# Side-chain requirements of a minibinder against a cytochrome c domain

A binder at this site must cover exposed hydrophobic side chains while accommodating the charged and polar groups beside them, which are costly to strip of water. The target is a cytochrome c domain-containing protein from Pseudomonadota, and the binder is a helical miniprotein of 71 residues. All structures and changes in binding described here come from prediction rather than measurement.

Target sequence: MNKYLFLLILAASTAHADPFAKGDATNGKNLFTKYDCNSCHKGKVGGDGNAIFTRPDRIVNSAEMLIARMEQCSGAIGKNLPAQEKLDLAAYLNQKYYHFK

Starting binder sequence: SAEEAAQLIFAQKLIEMMQIVEKIMASKDPGERKKLKAKLEKTAADAIKKLPPEMAKKFDKNYQQFKNRVN

Modelled complex:
């Protein structure tokens, strides 16, 4: 068996270099704007609010924490977002800021 | 199922820890910070006791990140 073919097959069968691969990050970006997700963050970190995702003392430092935070934020905006929308938002944030594996 | 129950415990306890850490980072009162750090440790210990070994190891990894941050 070809060594490179075997490695490619293993990588493809894991399918999860990105733990949010089933999320639509493009839709997540649109939802982030639609729900005004940065409004609360602006009060915490100033500017456009995005520093909350990049600051050295950020709370979210694992994929598990991002999932947990998305549950909290979904409840805080009073929407109880569908599971797919939460996954889309997490995919967006992971692709843009966190890069968790 | 038993796996679904464990995943719920993991998520609930992780959220609890994140909320405690937020309170520690916002507090300037040494007594309050000490009490919250003890609560953080207890929350992690309770979760690790209830979780299957692989999940408990992953949970402990997240706890160590928080513990190091609030020291």
């Amino acid at each position: 068996m070809n060594k490179y073919l075997f490695l490619l097959i293993l990588a493809a069968s894991t399918a999860h270099a990105d733990p949010f691969a089933k999320g639509d990050a493009t839709n997540g970006k649109n939802l982030f704007t639609k729900y005004d997700c940065n409004s609360c963050h602006k009060g915490k970190v100033g500017g456009d609010g995005n520093a909350i995702f990049t600051r050295p003392d950020r709370i979210v430092n694992s994929a598990e924490m991002l999932i947990a935070r998305m549950e909290q934020c979904s409840g805080a905006i009073g929407k109880n977002l569908p599971a797919q929308e939460k996954l889309d938002l997490a995919a967006y944030l992971n692709q843009k800021y966190y890069h968790f594996k | 199922s038993a796996e679904e129950a464990a995943q719920l415990i993991f998520a609930q306890k992780l959220i609890e820890m994140m909320q405690i850490v937020e309170k520690i980072m916002a507090s300037k009162d040494p007594g309050e910070r000490k009490k919250l750090k003890a609560k953080l440790e207890k929350t992690a210990a309770d979760a690790i006791k209830k979780l299957p070994p692989e999940m408990a190891k992953k949970f402990d990894k997240n706890y160590q990140q928080f513990k190091n941050r609030v020291n």

The target site comprises a loop, D57 to S62, and the following helix, which presents E64, M65, I67, A68, R69, E71 and Q72. The binder faces it with helices 1 and 3. Each variant is compared with the parent sequence, meaning the best design up to that point.

## 1. E22D

Substituting E22D in helix 1 makes the binder less likely to bind, by the model. The parent's glutamate lies against target I59 and forms a salt bridge with target R69, whereas the variant cannot be placed reliably. Aspartate keeps the charge but is one methylene shorter and may fall short of these partners. E22 is retained.

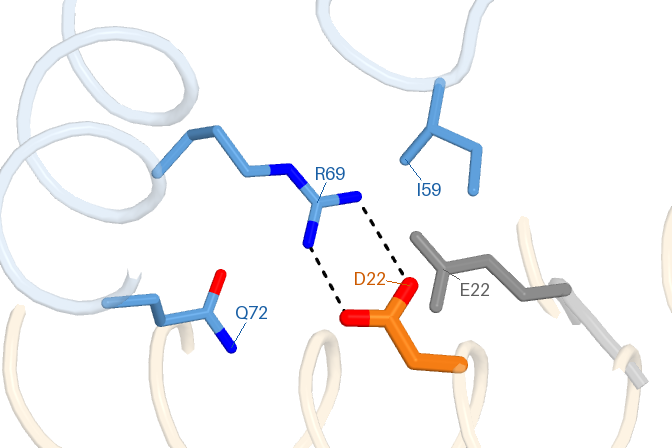
Binder substitution E22D, with the old side chain in gray, the new one in orange, and target I59, R69 and Q72 in blue. These views use one predicted model apiece and draw its polar contacts as dashes; a bond that most other predictions lack is treated as absent in the text.

## 2. R69E

With R69E in helix 3, the model considers binding far less likely. Binder R69 hydrogen-bonds to the backbone of target D57 and R58 and rests against D57 and I59. The variant's orientation is uncertain, but glutamate cannot donate those bonds and may be repelled by D57. Arginine stays.

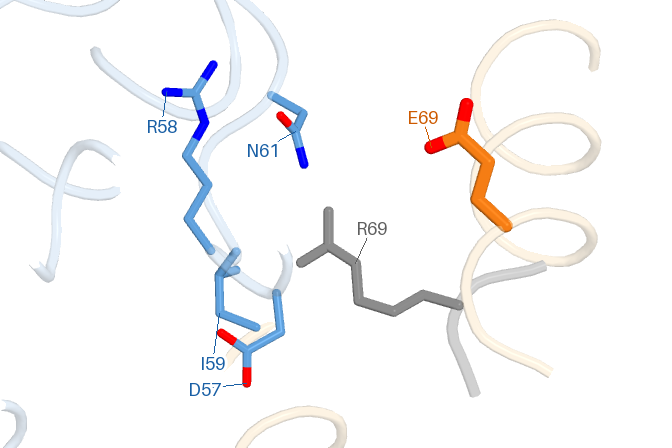
The R69E variant laid onto the parent's pose, near target D57, R58 and I59.

## 3. N62L

The helix 3 variant N62L is predicted to be less likely to bind. Asparagine hydrogen-bonds to target S62 and touches target M65; with leucine, no dependable complex emerges. Leucine may give up the polar interaction without adding enough surface to compensate. The parent sequence is unchanged.

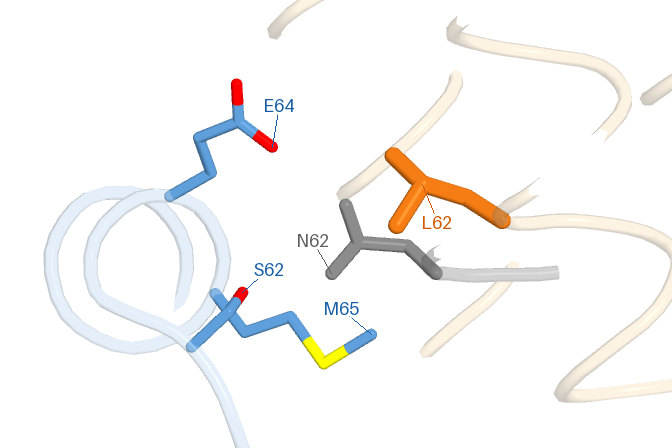
Binder substitution N62L beside target S62, E64 and M65.

## 4. M18H

By the model, M18H in helix 1 leaves the design far less likely to bind. Methionine sits among target I59, M65 and R69, spanning loop and helix. The variant has no trustworthy placement, perhaps because a rigid, polar ring suits this largely nonpolar space poorly. M18 is kept.

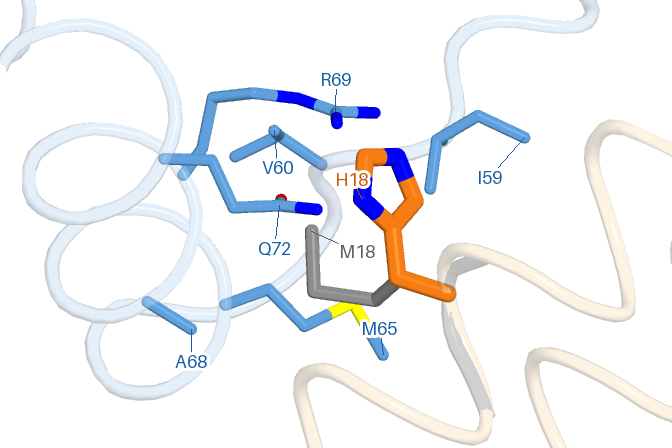
The M18H variant superimposed on the parent's pose, with target I59, M65 and R69.

## 5. Q65D

After Q65D in helix 3, predicted binding is about as likely as before. Glutamine only grazes target N61 and M65, while aspartate hydrogen-bonds to N61. Binder R69 also trades its backbone hydrogen bond with target D57 for one with I59. The new bond to N61 may merely repay the cost of desolvating aspartate, and the substitution is not adopted.

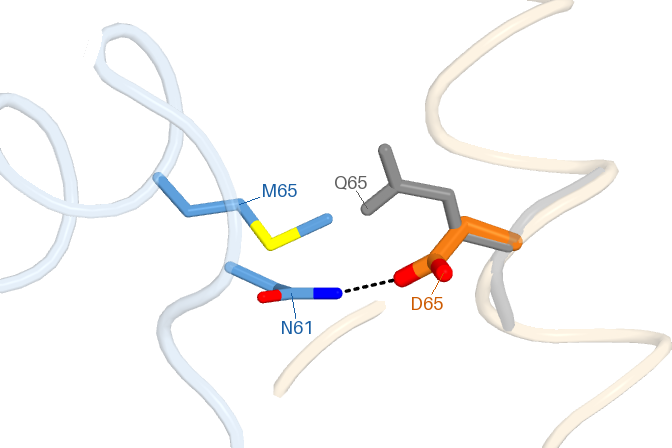
Q65D near target N61 and M65, with the old binder laid onto the new pose.

## 6. M25N

Binding becomes less likely in the model when helix 1 carries M25N. Methionine contacts D57 and I59 in the target loop. The variant's position is unresolved, but the shorter, polar asparagine probably covers I59 less well. Methionine remains.

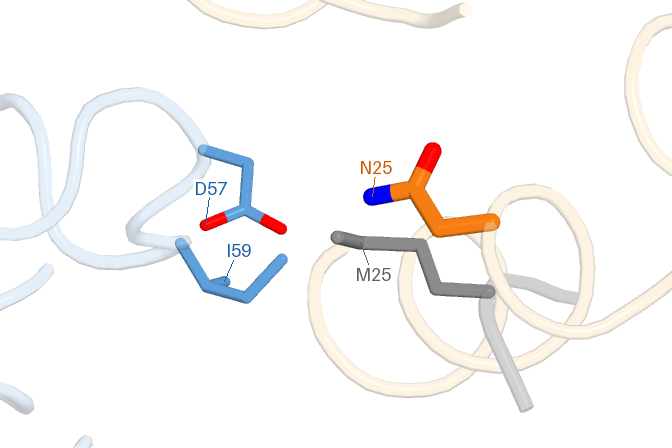
Binder substitution M25N alongside target D57 and I59.

## 7. K58Y

K58Y, in helix 3, gives a variant that the model finds less likely to bind. Lysine lies along target E64 and forms a salt bridge with it. No reliable arrangement is found with tyrosine, and loss of the complementary charge is a plausible cause. The parent keeps K58.

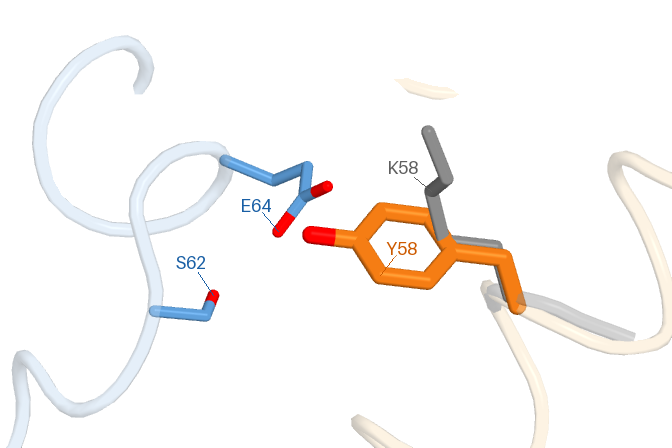
The K58Y variant placed on the parent's pose, beside target S62 and E64.

## 8. L14R

Introducing L14R into helix 1 makes binding far less likely, according to the model. Leucine nestles against E64, M65 and A68 of the target helix. The variant cannot be positioned with confidence, suggesting that a long, charged side chain is hard to bury here even with E64 nearby. The substitution is discarded.

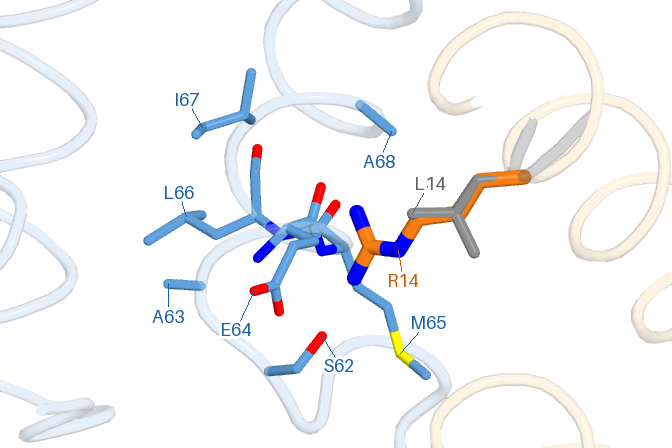
The L14R variant laid onto the parent's pose, facing target E64, M65 and A68.

## 9. N62W

The model finds N62W, in helix 3, about as likely to bind as the parent sequence. Tryptophan gives up the hydrogen bond to target S62 and spreads over S62, E64 and M65, while binder K58 loses its packing against E64. The broad ring may offset these losses in a way that leucine cannot. N62 stays.

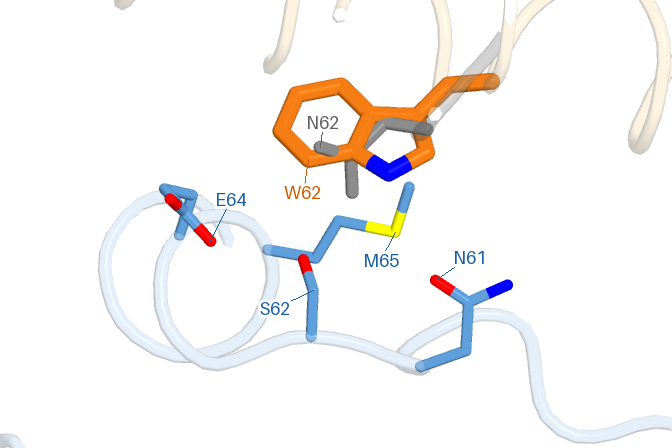
Binder substitution N62W with target S62, E64 and M65.

## 10. M18F

A binder carrying M18F in helix 1 is far less likely to bind, by the model. Methionine's fit among target I59, M65 and R69 gives way to an uncertain complex. Since phenylalanine is nonpolar yet fares poorly like histidine, the position appears to need methionine's slender, flexible shape. M18 is again retained.

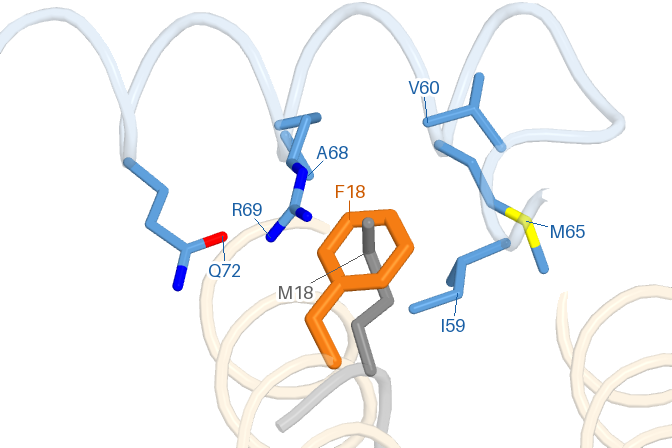
Binder substitution M18F among target I59, M65, A68 and R69.

## 11. R69H

R69H in helix 3 renders predicted binding far less likely. Histidine is shorter than arginine and mostly neutral, so it probably cannot reproduce the hydrogen bonds to the backbone of target D57 and R58. No dependable structure is available to check this, and the parent sequence stands.

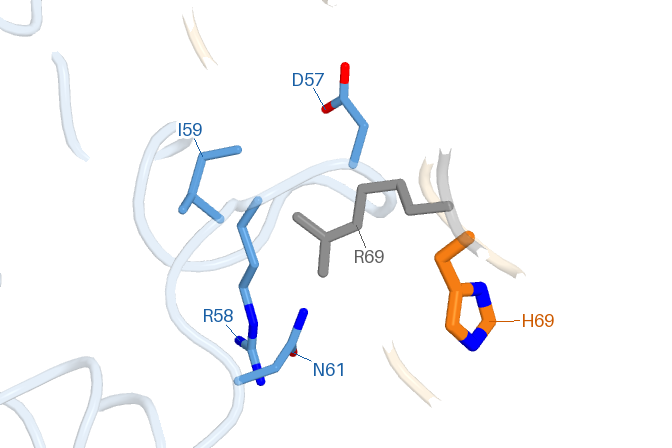
The R69H variant superimposed on the parent's pose, near target D57, R58 and I59.

## 12. F66L

With F66L in helix 3, the design is more likely to bind, by the model. Phenylalanine touches target I59 and M65, whereas leucine touches only M65. The contacts alone do not explain the gain, although a smaller side chain might ease crowding. F66L enters the parent sequence.

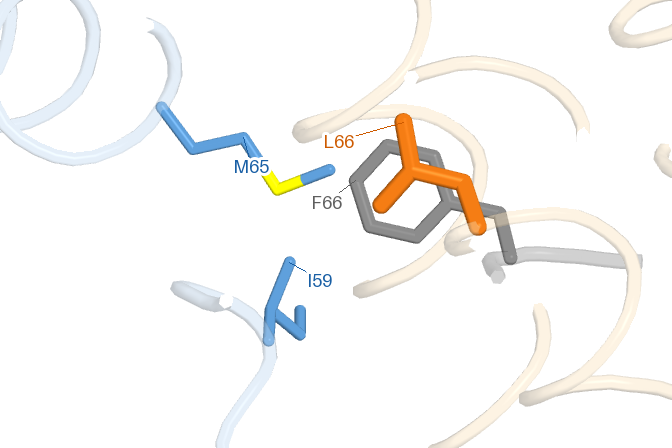
Binder substitution F66L beside target I59 and M65.

## 13. R69H with L66 present

Applied to the new parent, R69H makes the binder more likely to bind in the model. Arginine's packing against target D57 and its backbone hydrogen bonds to D57 and R58 are replaced by histidine resting on I59.

The same substitution is strongly disfavored in variant 11, and the two backgrounds differ only at binder position 66. One interpretation is that leucine frees space near target I59 that histidine can then use. R69H is carried forward with F66L.

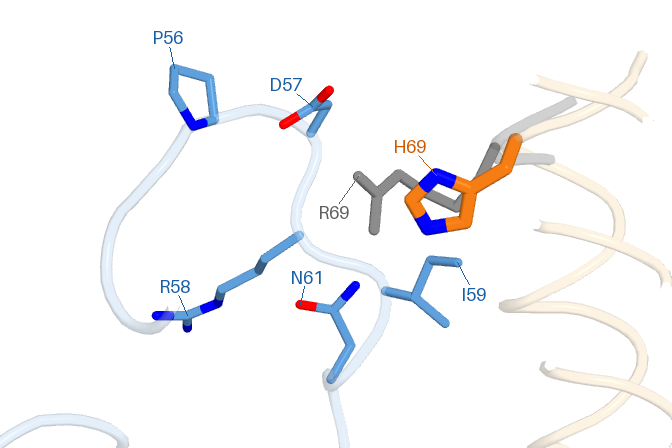
Binder substitution R69H with target D57, R58, I59 and N61.

## 14. A11I

The helix 1 substitution A11I yields a variant predicted to be more likely to bind. Alanine makes no consistent contact with the target, but isoleucine reaches target I67. This probably extends the buried hydrophobic surface along the target helix. The parent sequence acquires I11.

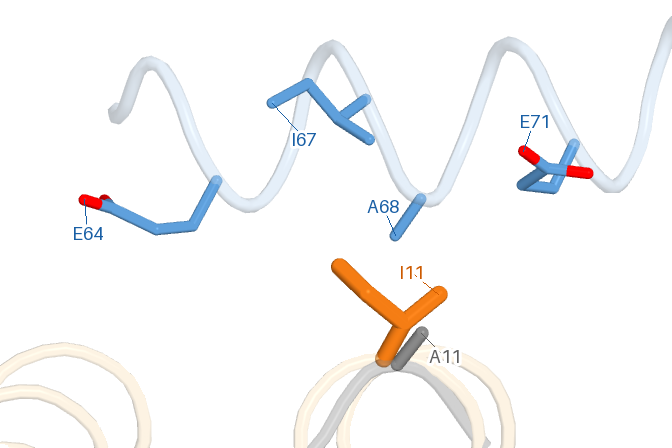
Binder substitution A11I facing target E64, I67, A68 and E71.

## 15. E22Y

According to the model, E22Y in helix 1 makes binding less likely. Tyrosine preserves the contact with target I59 but loses the salt bridge to target R69. Binder H69 gains packing and a backbone hydrogen bond with target D57, apparently without making up the loss. Together with E22D, this suggests that both charge and reach matter, and E22 is kept.

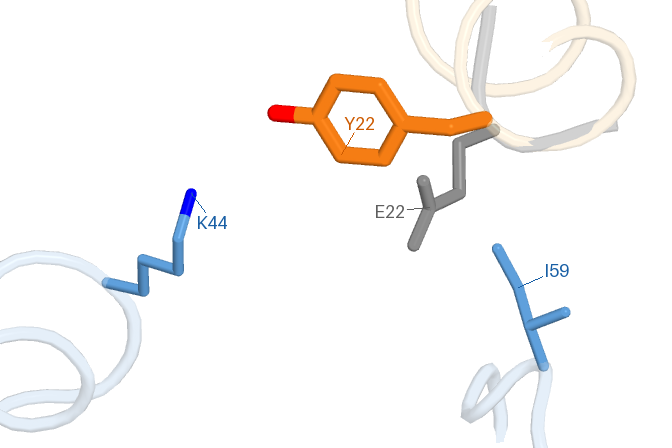
E22Y near target K44 and I59, with the old binder laid onto the new pose.

## 16. I15N

Helix 1 variant I15N is less likely to bind, by the model. Isoleucine sits against target A68 and Q72, which asparagine only brushes. Binder I11 picks up a contact with A68, but this seems insufficient to replace the lost nonpolar cover. I15 remains.

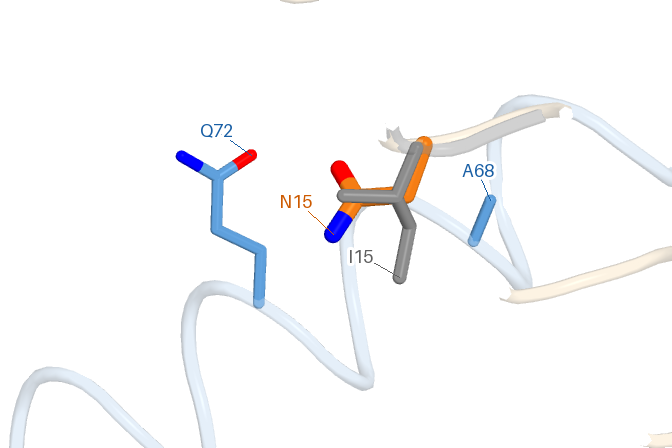
I15N beside target A68 and Q72, with the old binder superimposed on the new pose.

## The resulting design and the target's preferences

The best design in the series combines A11I, F66L and R69H. By the model, it is far more likely to bind than the starting sequence, and its interface is predicted with confidence.

Final binder sequence: SAEEAAQLIFIQKLIEMMQIVEKIMASKDPGERKKLKAKLEKTAADAIKKLPPEMAKKFDKNYQQLKNHVN

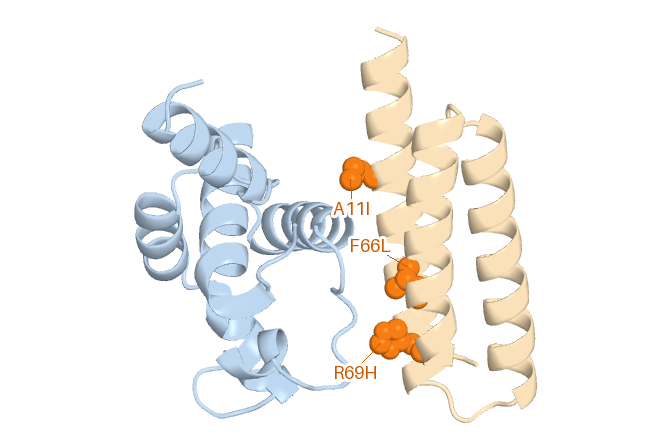
The whole final complex, with the target in pale blue, the binder in pale orange, and the side chains introduced by A11I, F66L and R69H as orange spheres.

The predictions favor a nonpolar face on binder helix 1. I11, L14 and I15 cover the target helix, M18 lies among target I59, M65 and R69, and M25 covers I59. On helix 3, they favor leucine over phenylalanine at position 66, against target M65. Histidine is preferred at binder position 69 only alongside L66, although it is not among the final design's main contacts; with F66, arginine is strongly preferred.

Around this core, the predictions favor matched polar partners: binder E22 for target R69, binder K58 for target E64, and binder N62 for target S62. Position 62 also tolerates tryptophan, but leucine is disfavored. The binder changes most worth avoiding are rings at position 18, arginine at 14 and, at least with F66, glutamate at 69. Asparagine at 15 or 25, and side chains lacking the charge or reach for either salt bridge, also lower the predicted likelihood of binding.